Mutational analysis of a nanobody against a putative addiction module toxin

The target is a putative addiction module toxin from Protochlamydia, or possibly one domain of it.

Target sequence: MKRYKLKFDCDLKKILSKIPKYDGVLLRKRMTLLEEDPRPNGALKLKGQDNSYRIRCGKYRIIYEIKDNELIVLIIDVDSRKDVYKGL

Starting nanobody, numbered sequentially along the chain: QVQLVESGGGLVQPGGSLRLSCAASGSGFSKYPMGWYRQAPGEQRESVASMVDPREIYYADSVKGRFTISRDNAKNTVALQMNSLKPEDTAVYYCHAIRLTPRSADDYWGQGTQVTVSS

Here is the predicted structure of the unmutated complex.
């Protein structure tokens, strides 16, 4: 299996500083696993000309681009899903 | 497949203590990051105390020094000892586990247990 390198096109430190610490730890672990498999189960390819995807981790979504020729996963953004776990 | 069942909630006076317990079923329990979240009426669910492994424990600032998370792998349980309880701690408390692999991220939630701190 090819191994990708994780890179960031966002201010991850600033993003994670606004998120509860444990949620941030889980997000970082999920991002790191993209180095081993950039197209995991549940990855949604976003419409458009770029090779961008979205995955879930808890109540958050990670938006990233896969650069297959360079073996790079580029993290573009993290946003919160509307309270999907409320009422589960 | 993991199933989580919480117990130990109830009504307690300010300054009192409660011990929540979460029984987990299924294999590989010790491999999952686990923790406790809480949700007060009209608010978002928030992390309270979490354990990735015995040396990687996280607490919300509002509960540090009052709450202690522990795990007993022999009994497949995770517990939350809550001391010096305040009315602000009133919420439904949920046990949470997440299985993280390169292929997937699977959340497991308990049904929740009510904690009410009132005079």
């Amino acid at each position: 299996m090819k191994r990708y390198k994780l890179k960031f096109d966002c201010d991850l430190k600033k993003i994670l500083s606004k998120i509860p610490k444990y949620d941030g730890v889980l997000l970082r672990k999920r991002m790191t696993l993209l180095e081993e498999d950039p197209r995991p189960n549940g990855a949604l390819k976003l419409k458009g000309q770029d090779n961008s995807y979205r995955i879930r981790c808890g109540k958050y979504r990670i938006i990233y681009e896969i650069k297959d020729n360079e073996l790079i996963v580029l993290i573009i953004d993290v946003d919160s899903r509307k309270d999907v776990y409320k009422g589960l | 497949q993991v199933q989580l069942v919480e117990s130990g909630g109830g009504l307690v006076q300010p300054g009192g203590s409660l011990r929540l317990s979460c029984a987990a079923s299924g294999s590989g329990f010790s491999k999952y990051p686990m923790g406790w979240y809480r949700q007060a009426p009209g608010e978002q669910r928030e992390s309270v105390a979490s354990m990735v492994d015995p040396r990687e424990i996280y607490y919300a600032d509002s509960v540090k020094g009052r709450f202690t998370i522990s795990r007993d792998n022999a009994k497949n349980t995770v517990a939350l000892q809550m001391n010096s309880l305040k009315p602000e701690d009133t919420a439904v408390y949920y046990c949470h586990a997440i299985r993280l692999t390169p292929r997937s991220a699977d959340d497991y939630w308990g049904q929740g247990t009510q904690v009410t701190v009132s005079s």

All structures and binding outcomes described here come from computation, and none has been measured.

The first variant changes framework-adjacent serine 50, in the binder's CDR2, to phenylalanine. Ser50 packs against Tyr22 in a helix of the target. With this mutation in place, the target is predicted to be engaged less well than by the reference, meaning the best design so far, here the starting nanobody. No reliable pose emerges, possibly because the space beside Tyr22 is too small for another ring.

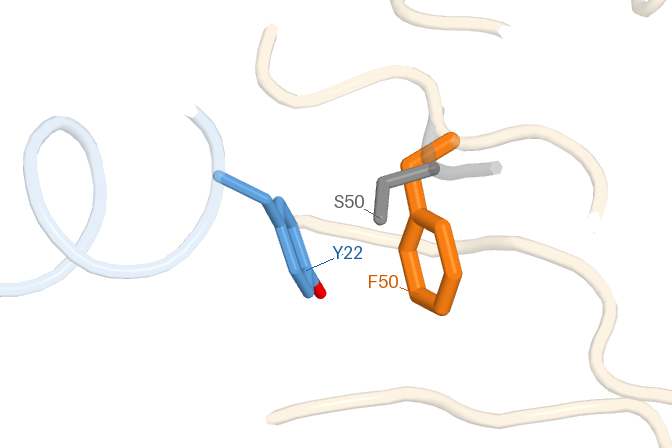
Serine 50 to phenylalanine beside target Tyr22, with the old side chain in gray, the new one in orange and the target in blue. Each close-up shows one of several predicted models, with close polar atoms joined by dashes; the text goes by what most predictions agree on, which may be fewer bonds.

The next mutation is proline 33 to tyrosine, in CDR1, where the proline rests on target Tyr22 and Leu26. Predicted affinity rises, and this variant becomes the reference. Tyr33 lies against target Leu26 and Lys29, while binder Val52 loses its contact with Lys29. The ring probably offers a broader surface to the leucine and the hydrocarbon stem of the lysine.

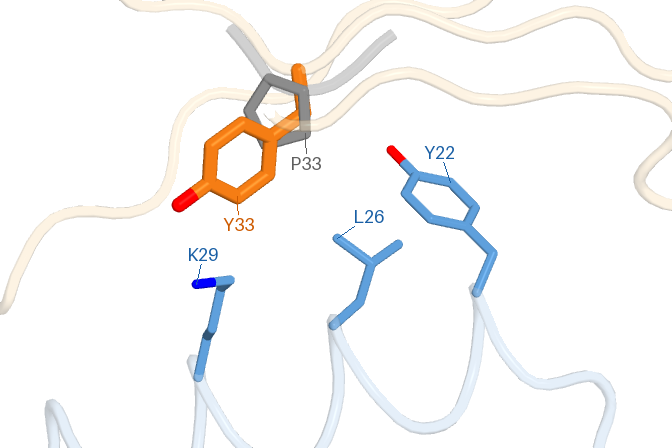
Proline 33 to tyrosine, with target Tyr22, Leu26 and Lys29.

Also in CDR1, methionine 34, which only grazes target Tyr22, is changed to isoleucine. The modelled interaction is essentially unaffected, and the reference stands. Ile34 is just as marginal to the interface, so exchanging one hydrophobic side chain for another seems to matter little.

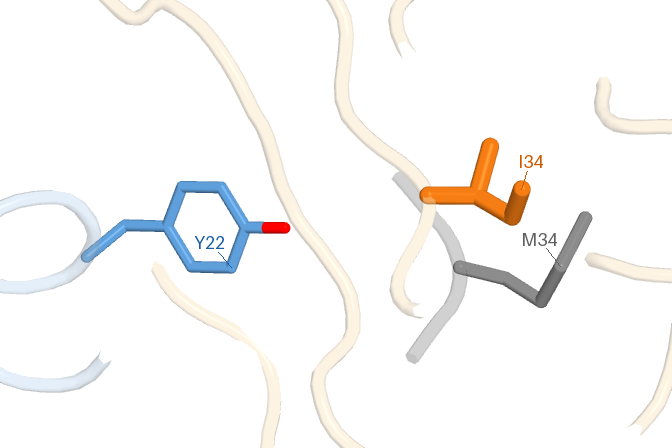
Methionine 34 to isoleucine, with target Tyr22.

A double variant combines glutamate 56 to methionine in CDR2 with arginine 103 to threonine in CDR3. Glu56 brushes target Val25 and Lys29. Arg103 forms a salt bridge with Asp37 in a target loop and hydrogen bonds with Asn41, including one between backbones. The target is predicted to be engaged far less well than by the reference. Met56 makes no lasting contact, and Thr103 keeps only the backbone bond. New contacts from binder Leu100, Thr101 and Ser104 to target Arg30 do not compensate. The lost salt bridge is a plausible cause, though this variant cannot separate the mutations.

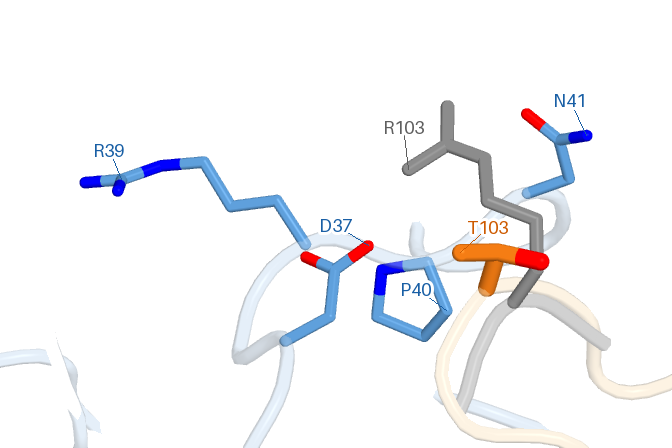
Arginine 103 to threonine in the double variant, with target Asp37, Arg39, Pro40 and Asn41.

Arginine 103 to threonine is then made alone, again removing the partner of target Asp37 and Asn41. Computed affinity falls steeply, and the binder cannot be placed with confidence. This mutation is therefore enough for a large loss, presumably because threonine has neither the reach nor the charge to pair with Asp37.

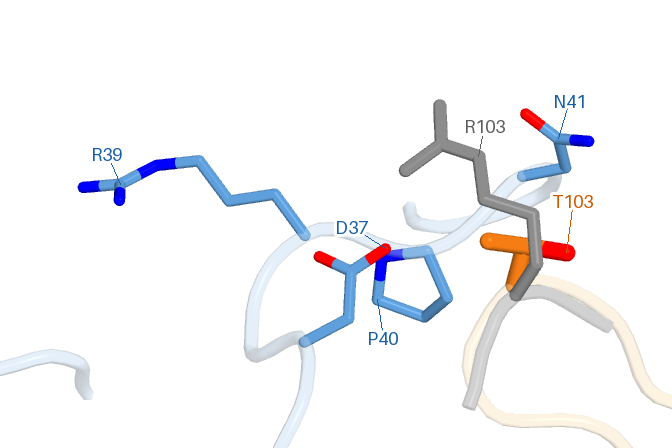
Arginine 103 to threonine alone, with target Asp37, Arg39, Pro40 and Asn41.

On either side of that arginine, proline 102 is changed to leucine and serine 104 to glutamate. Pro102 packs against target Leu33 and Glu36, while Ser104 lightly touches Arg30 and Asn41. The predicted interaction suffers greatly, and no dependable pose is found. Leucine may be too bulky, or glutamate may compete with target Asp37 for Arg103, but neither can be singled out.

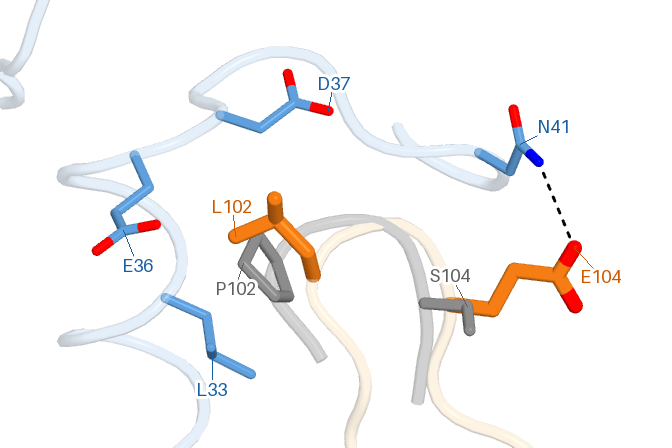
Proline 102 to leucine and serine 104 to glutamate, with target Leu33, Glu36, Asp37 and Asn41.

In CDR2, aspartate 53 to serine is paired with arginine 55 to serine. Neither original residue makes steady contact with the target. With both in place, the target is predicted to be engaged better, and the pair is carried forward in the reference. The serines also stay clear of the target, but binder Val52 regains its packing on target Lys29, and Glu56 forms a salt bridge with that lysine. The effect appears indirect, perhaps through a loop that settles differently, and cannot be assigned to either serine alone.

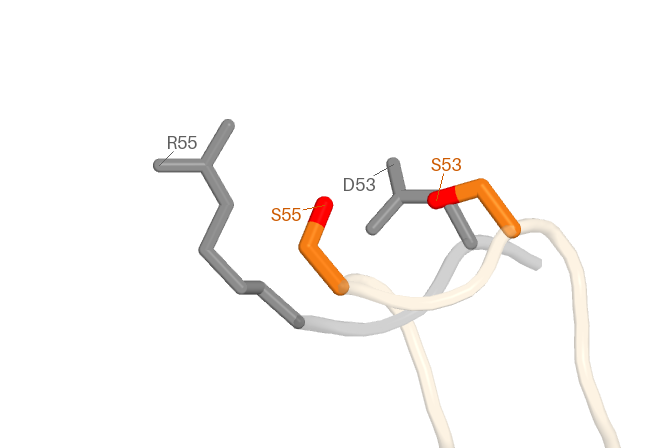
Aspartate 53 to serine and arginine 55 to serine, with no target residue near enough to be drawn.

Serine 50, still against target Tyr22, is next changed to asparagine. Predicted affinity holds steady, and the serine is retained. Asn50 packs on the same ring, although binder Val52 and Glu56 lose their contacts with target Lys29. Taken with the phenylalanine result, this suggests room for a modest side chain but not a large one.

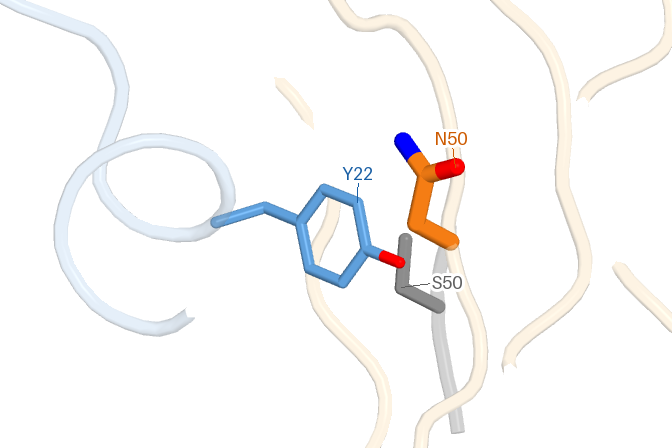
Serine 50 to asparagine, with target Tyr22.

In CDR3, leucine 100, which packs against target Lys29, is changed to aspartate. The modelled interaction suffers badly, leaving no trustworthy pose. A carboxylate might seem a natural partner for lysine, but the leucine probably covers its nonpolar stem, where a short, charged side chain would be costly to bury.

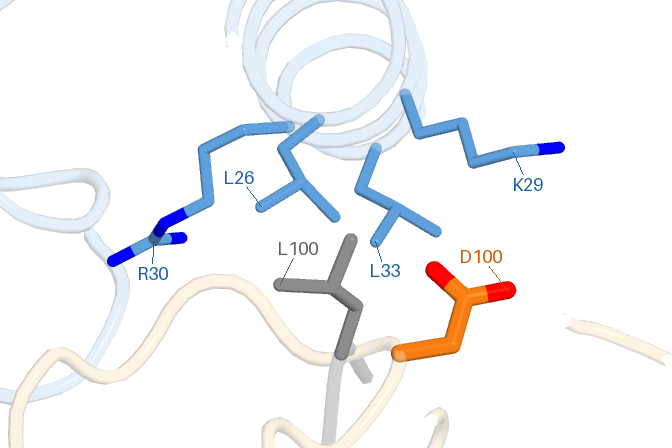
Leucine 100 to aspartate, with the variant laid onto the earlier design's pose beside target Leu26, Lys29, Arg30 and Leu33.

The adjacent threonine 101, in slight contact with target Arg30 and Leu33, is changed to valine. The target is predicted to be engaged much less well than by the reference. The pose shifts, Val101 has no steady contact, binder Val52 moves from target Lys29 to Tyr22, and the Glu56 salt bridge is lost. Since valine is close to threonine in shape, the missing hydroxyl may help to organise the loop.

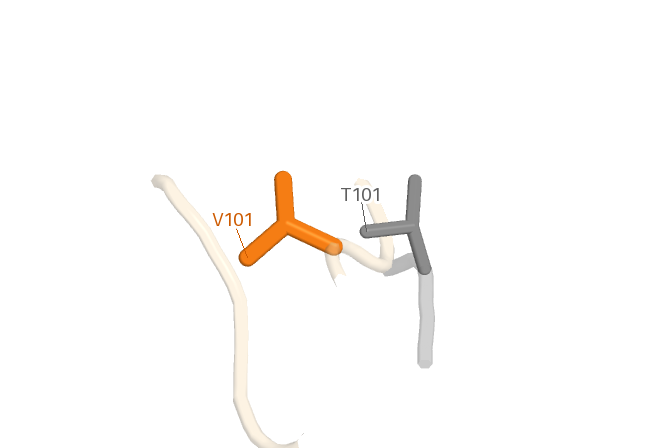
Threonine 101 to valine, with the old binder laid onto the new pose and no target residue near enough to be drawn.

Proline 102, which sits against target Leu33 and Glu36, is now changed to valine. Computed affinity is about the same, so the reference keeps its proline. Val102 packs on target Glu36 and Asp37, binder Val52 gains contact with target Tyr22, and the Glu56 salt bridge disappears. A compact nonpolar side chain apparently suffices here, even without the proline ring.

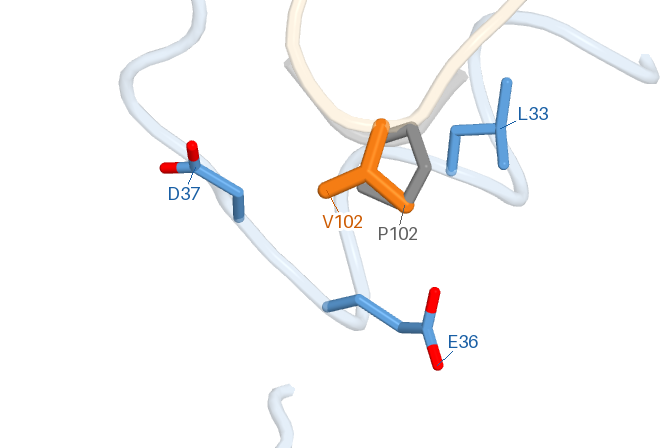
Proline 102 to valine, with target Leu33, Glu36 and Asp37.

Another CDR3 variant joins leucine 100 to threonine with alanine 105 to proline. The original residues pack against target Lys29 and Arg30, respectively. The predicted interaction suffers severely. In a shifted pose, Thr100 only skims target Val25 and Arg28, while Pro105 packs on Val25, Arg28 and Lys29 and makes a backbone hydrogen bond to Lys29. Binder Val52 trades Lys29 for Tyr22, the Glu56 salt bridge breaks, and Arg103 loses its backbone bond to target Asn41. The loop seems displaced from its site, which either mutation could cause.

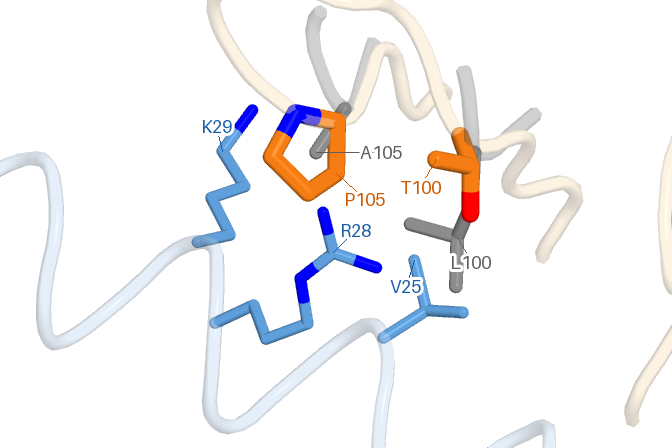
Alanine 105 to proline and leucine 100 to threonine, with the old binder laid onto the new pose beside target Val25, Arg28 and Lys29.

Tyrosine 58 to arginine, in CDR2, is then combined with leucine 100 to asparagine. Tyr58 lies across target Lys21, Tyr22 and Val25, and Leu100 against Lys29. With these mutations, modelled engagement is far poorer than for the reference. The binder adopts a different pose, with Arg58 on target Pro20 and Asn100 touching Val25 and hydrogen bonding to Arg28. Losing nonpolar packing in both loops may explain this, though the share of each is unknown.

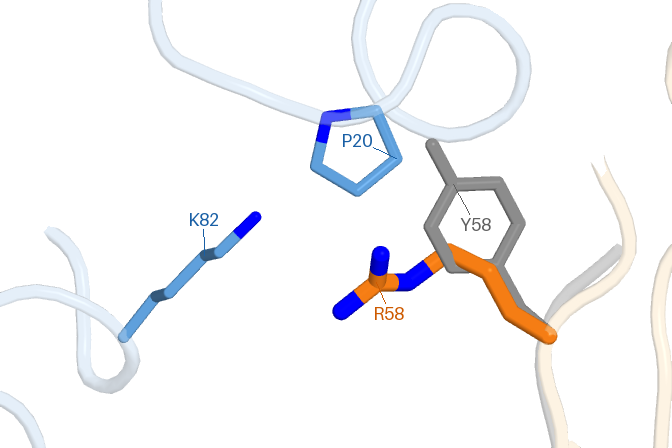
Tyrosine 58 to arginine in the double variant, with the old binder laid onto the new pose beside target Pro20 and Lys82.

Serine 104, at the fringe of target Arg30, Pro40 and Asn41, is changed to lysine. Predicted affinity falls. Lys104 makes only glancing contact with Arg30 and Asn41, so it probably brings a positive charge near Arg30 without adding useful packing.

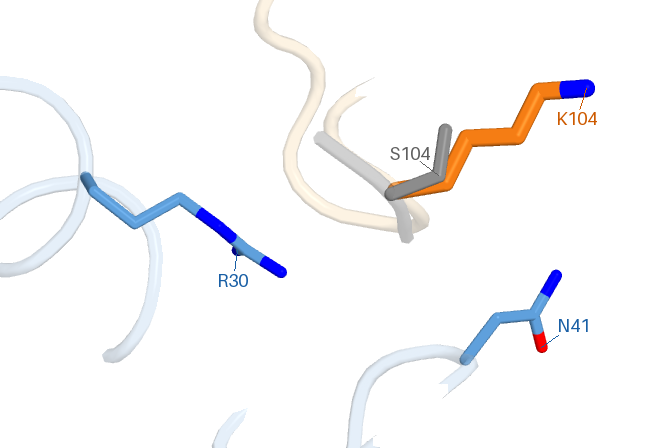
Serine 104 to lysine, with target Arg30 and Asn41.

The next variant changes tyrosine 58 to leucine, replacing the ring that covers target Lys21, Tyr22 and Val25. The computed interaction suffers. Leu58 reaches Lys21 and Tyr22 but not Val25; binder Val52 picks up target Tyr22 and Val25, and the Glu56 salt bridge is lost. Hydrophobic character alone appears not to replace the tyrosine.

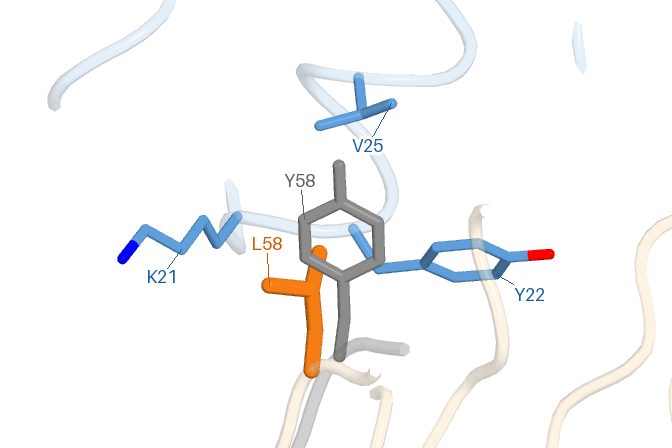
Tyrosine 58 to leucine, with target Lys21, Tyr22 and Val25.

Late in CDR3, aspartate 107, which just touches Gly58 in a target loop, is changed to glutamate. The target is predicted to be engaged better, and this variant becomes the reference. Glu107 remains in only slight contact with Gly58, but Gln44 of the binder's framework gains a hydrogen bond to target Lys59. The longer acid may suit this basic neighbourhood, although its own contacts do not explain the gain.

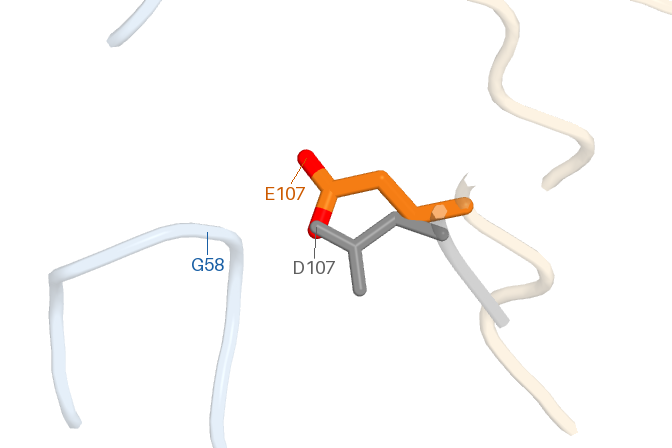
Aspartate 107 to glutamate, with target Gly58.

Proline 102, packed on target Leu33 and Glu36, is changed to aspartate. Predicted affinity falls sharply. Asp102 makes only faint contact with target Leu33, Asp37 and Pro40. Because valine is tolerated, the likely problem is less the loss of proline than a negative charge beside target Glu36 and Asp37.

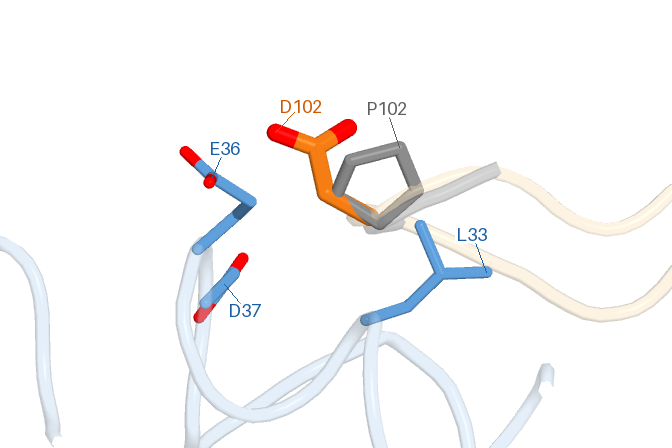
Proline 102 to aspartate, with target Leu33, Glu36 and Asp37.

Tyrosine 58 to arginine is next made alone, at the contact with target Lys21, Tyr22 and Val25. The modelled interaction suffers heavily, even with Leu100 intact. Arg58 finds no stable contact, and binder Val52 and Ala105 lose their packing on target Lys29 and Arg30, respectively. A flexible, positive side chain is probably ill suited to a nonpolar patch bordered by Lys21.

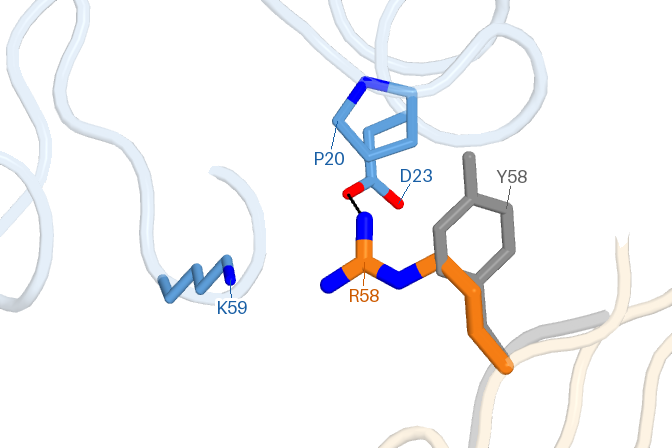
Tyrosine 58 to arginine alone, with the old binder laid onto the new pose beside target Pro20, Asp23 and Lys59.

At the same patch of target Lys21, Tyr22 and Val25, tyrosine 58 is changed to isoleucine. The target is predicted to be engaged less well than by the reference. Ile58 touches the same residues, but binder Val52 moves from target Lys29 to Tyr22 and the Glu56 salt bridge is lost. As with leucine, a branched side chain seems an imperfect substitute for the broad, flat ring.

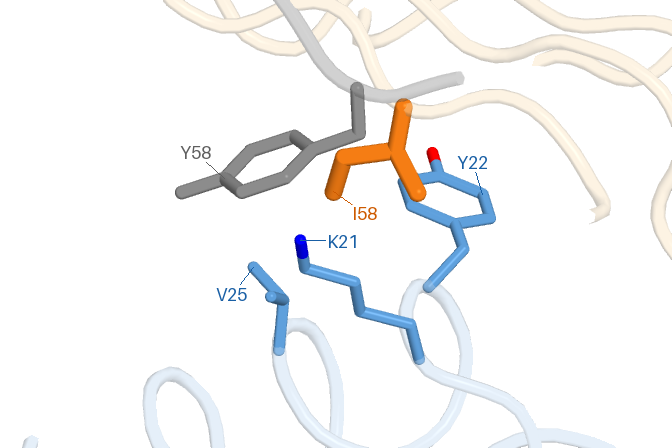
Tyrosine 58 to isoleucine, with target Lys21, Tyr22 and Val25.

The best design overall thus carries proline 33 to tyrosine, aspartate 53 to serine, arginine 55 to serine and aspartate 107 to glutamate. It is predicted to bind far better than the starting nanobody, and its interface is modelled with confidence.

Final sequence: QVQLVESGGGLVQPGGSLRLSCAASGSGFSKYYMGWYRQAPGEQRESVASMVSPSEIYYADSVKGRFTISRDNAKNTVALQMNSLKPEDTAVYYCHAIRLTPRSADEYWGQGTQVTVSS

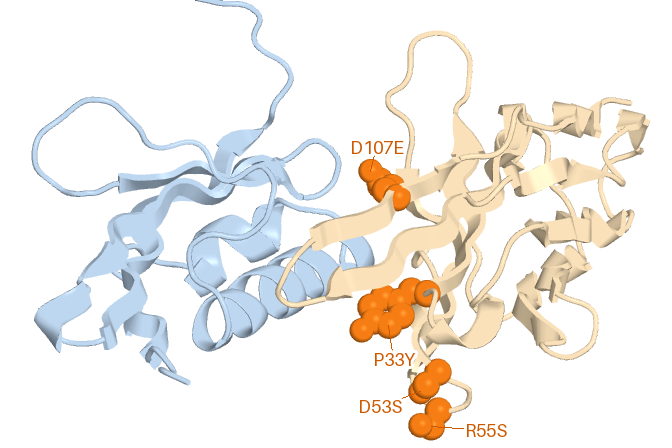
The whole final complex, with the target in pale blue, the binder in pale orange and the side chains that differ from the start as orange spheres.

Against this target, the predictions favor aromatic and nonpolar cover along the helical face from Lys21 to Leu33. Binder Tyr58 is preferred over target Lys21, Tyr22 and Val25, Tyr33 over Leu26 and Lys29, and Leu100 against Lys29, which binder Val52 and Glu56 also engage. Position 50 suits a small residue such as serine or asparagine. Binder Tyr37, Ser47, Ile98 and Ala105 add contacts whose individual value is untested.

Toward the target's loops, the predictions favor Arg103 paired with Asp37 and Asn41, preceded by Thr101 and a compact, uncharged proline or valine at 102. Serines at 53 and 55, taken together, and glutamate at 107 are also favored, apparently through indirect effects. The changes to avoid are a bulky ring at 50, aliphatic residues and especially arginine at 58, aspartate at 100 or 102, valine at 101, threonine at 103 and lysine at 104.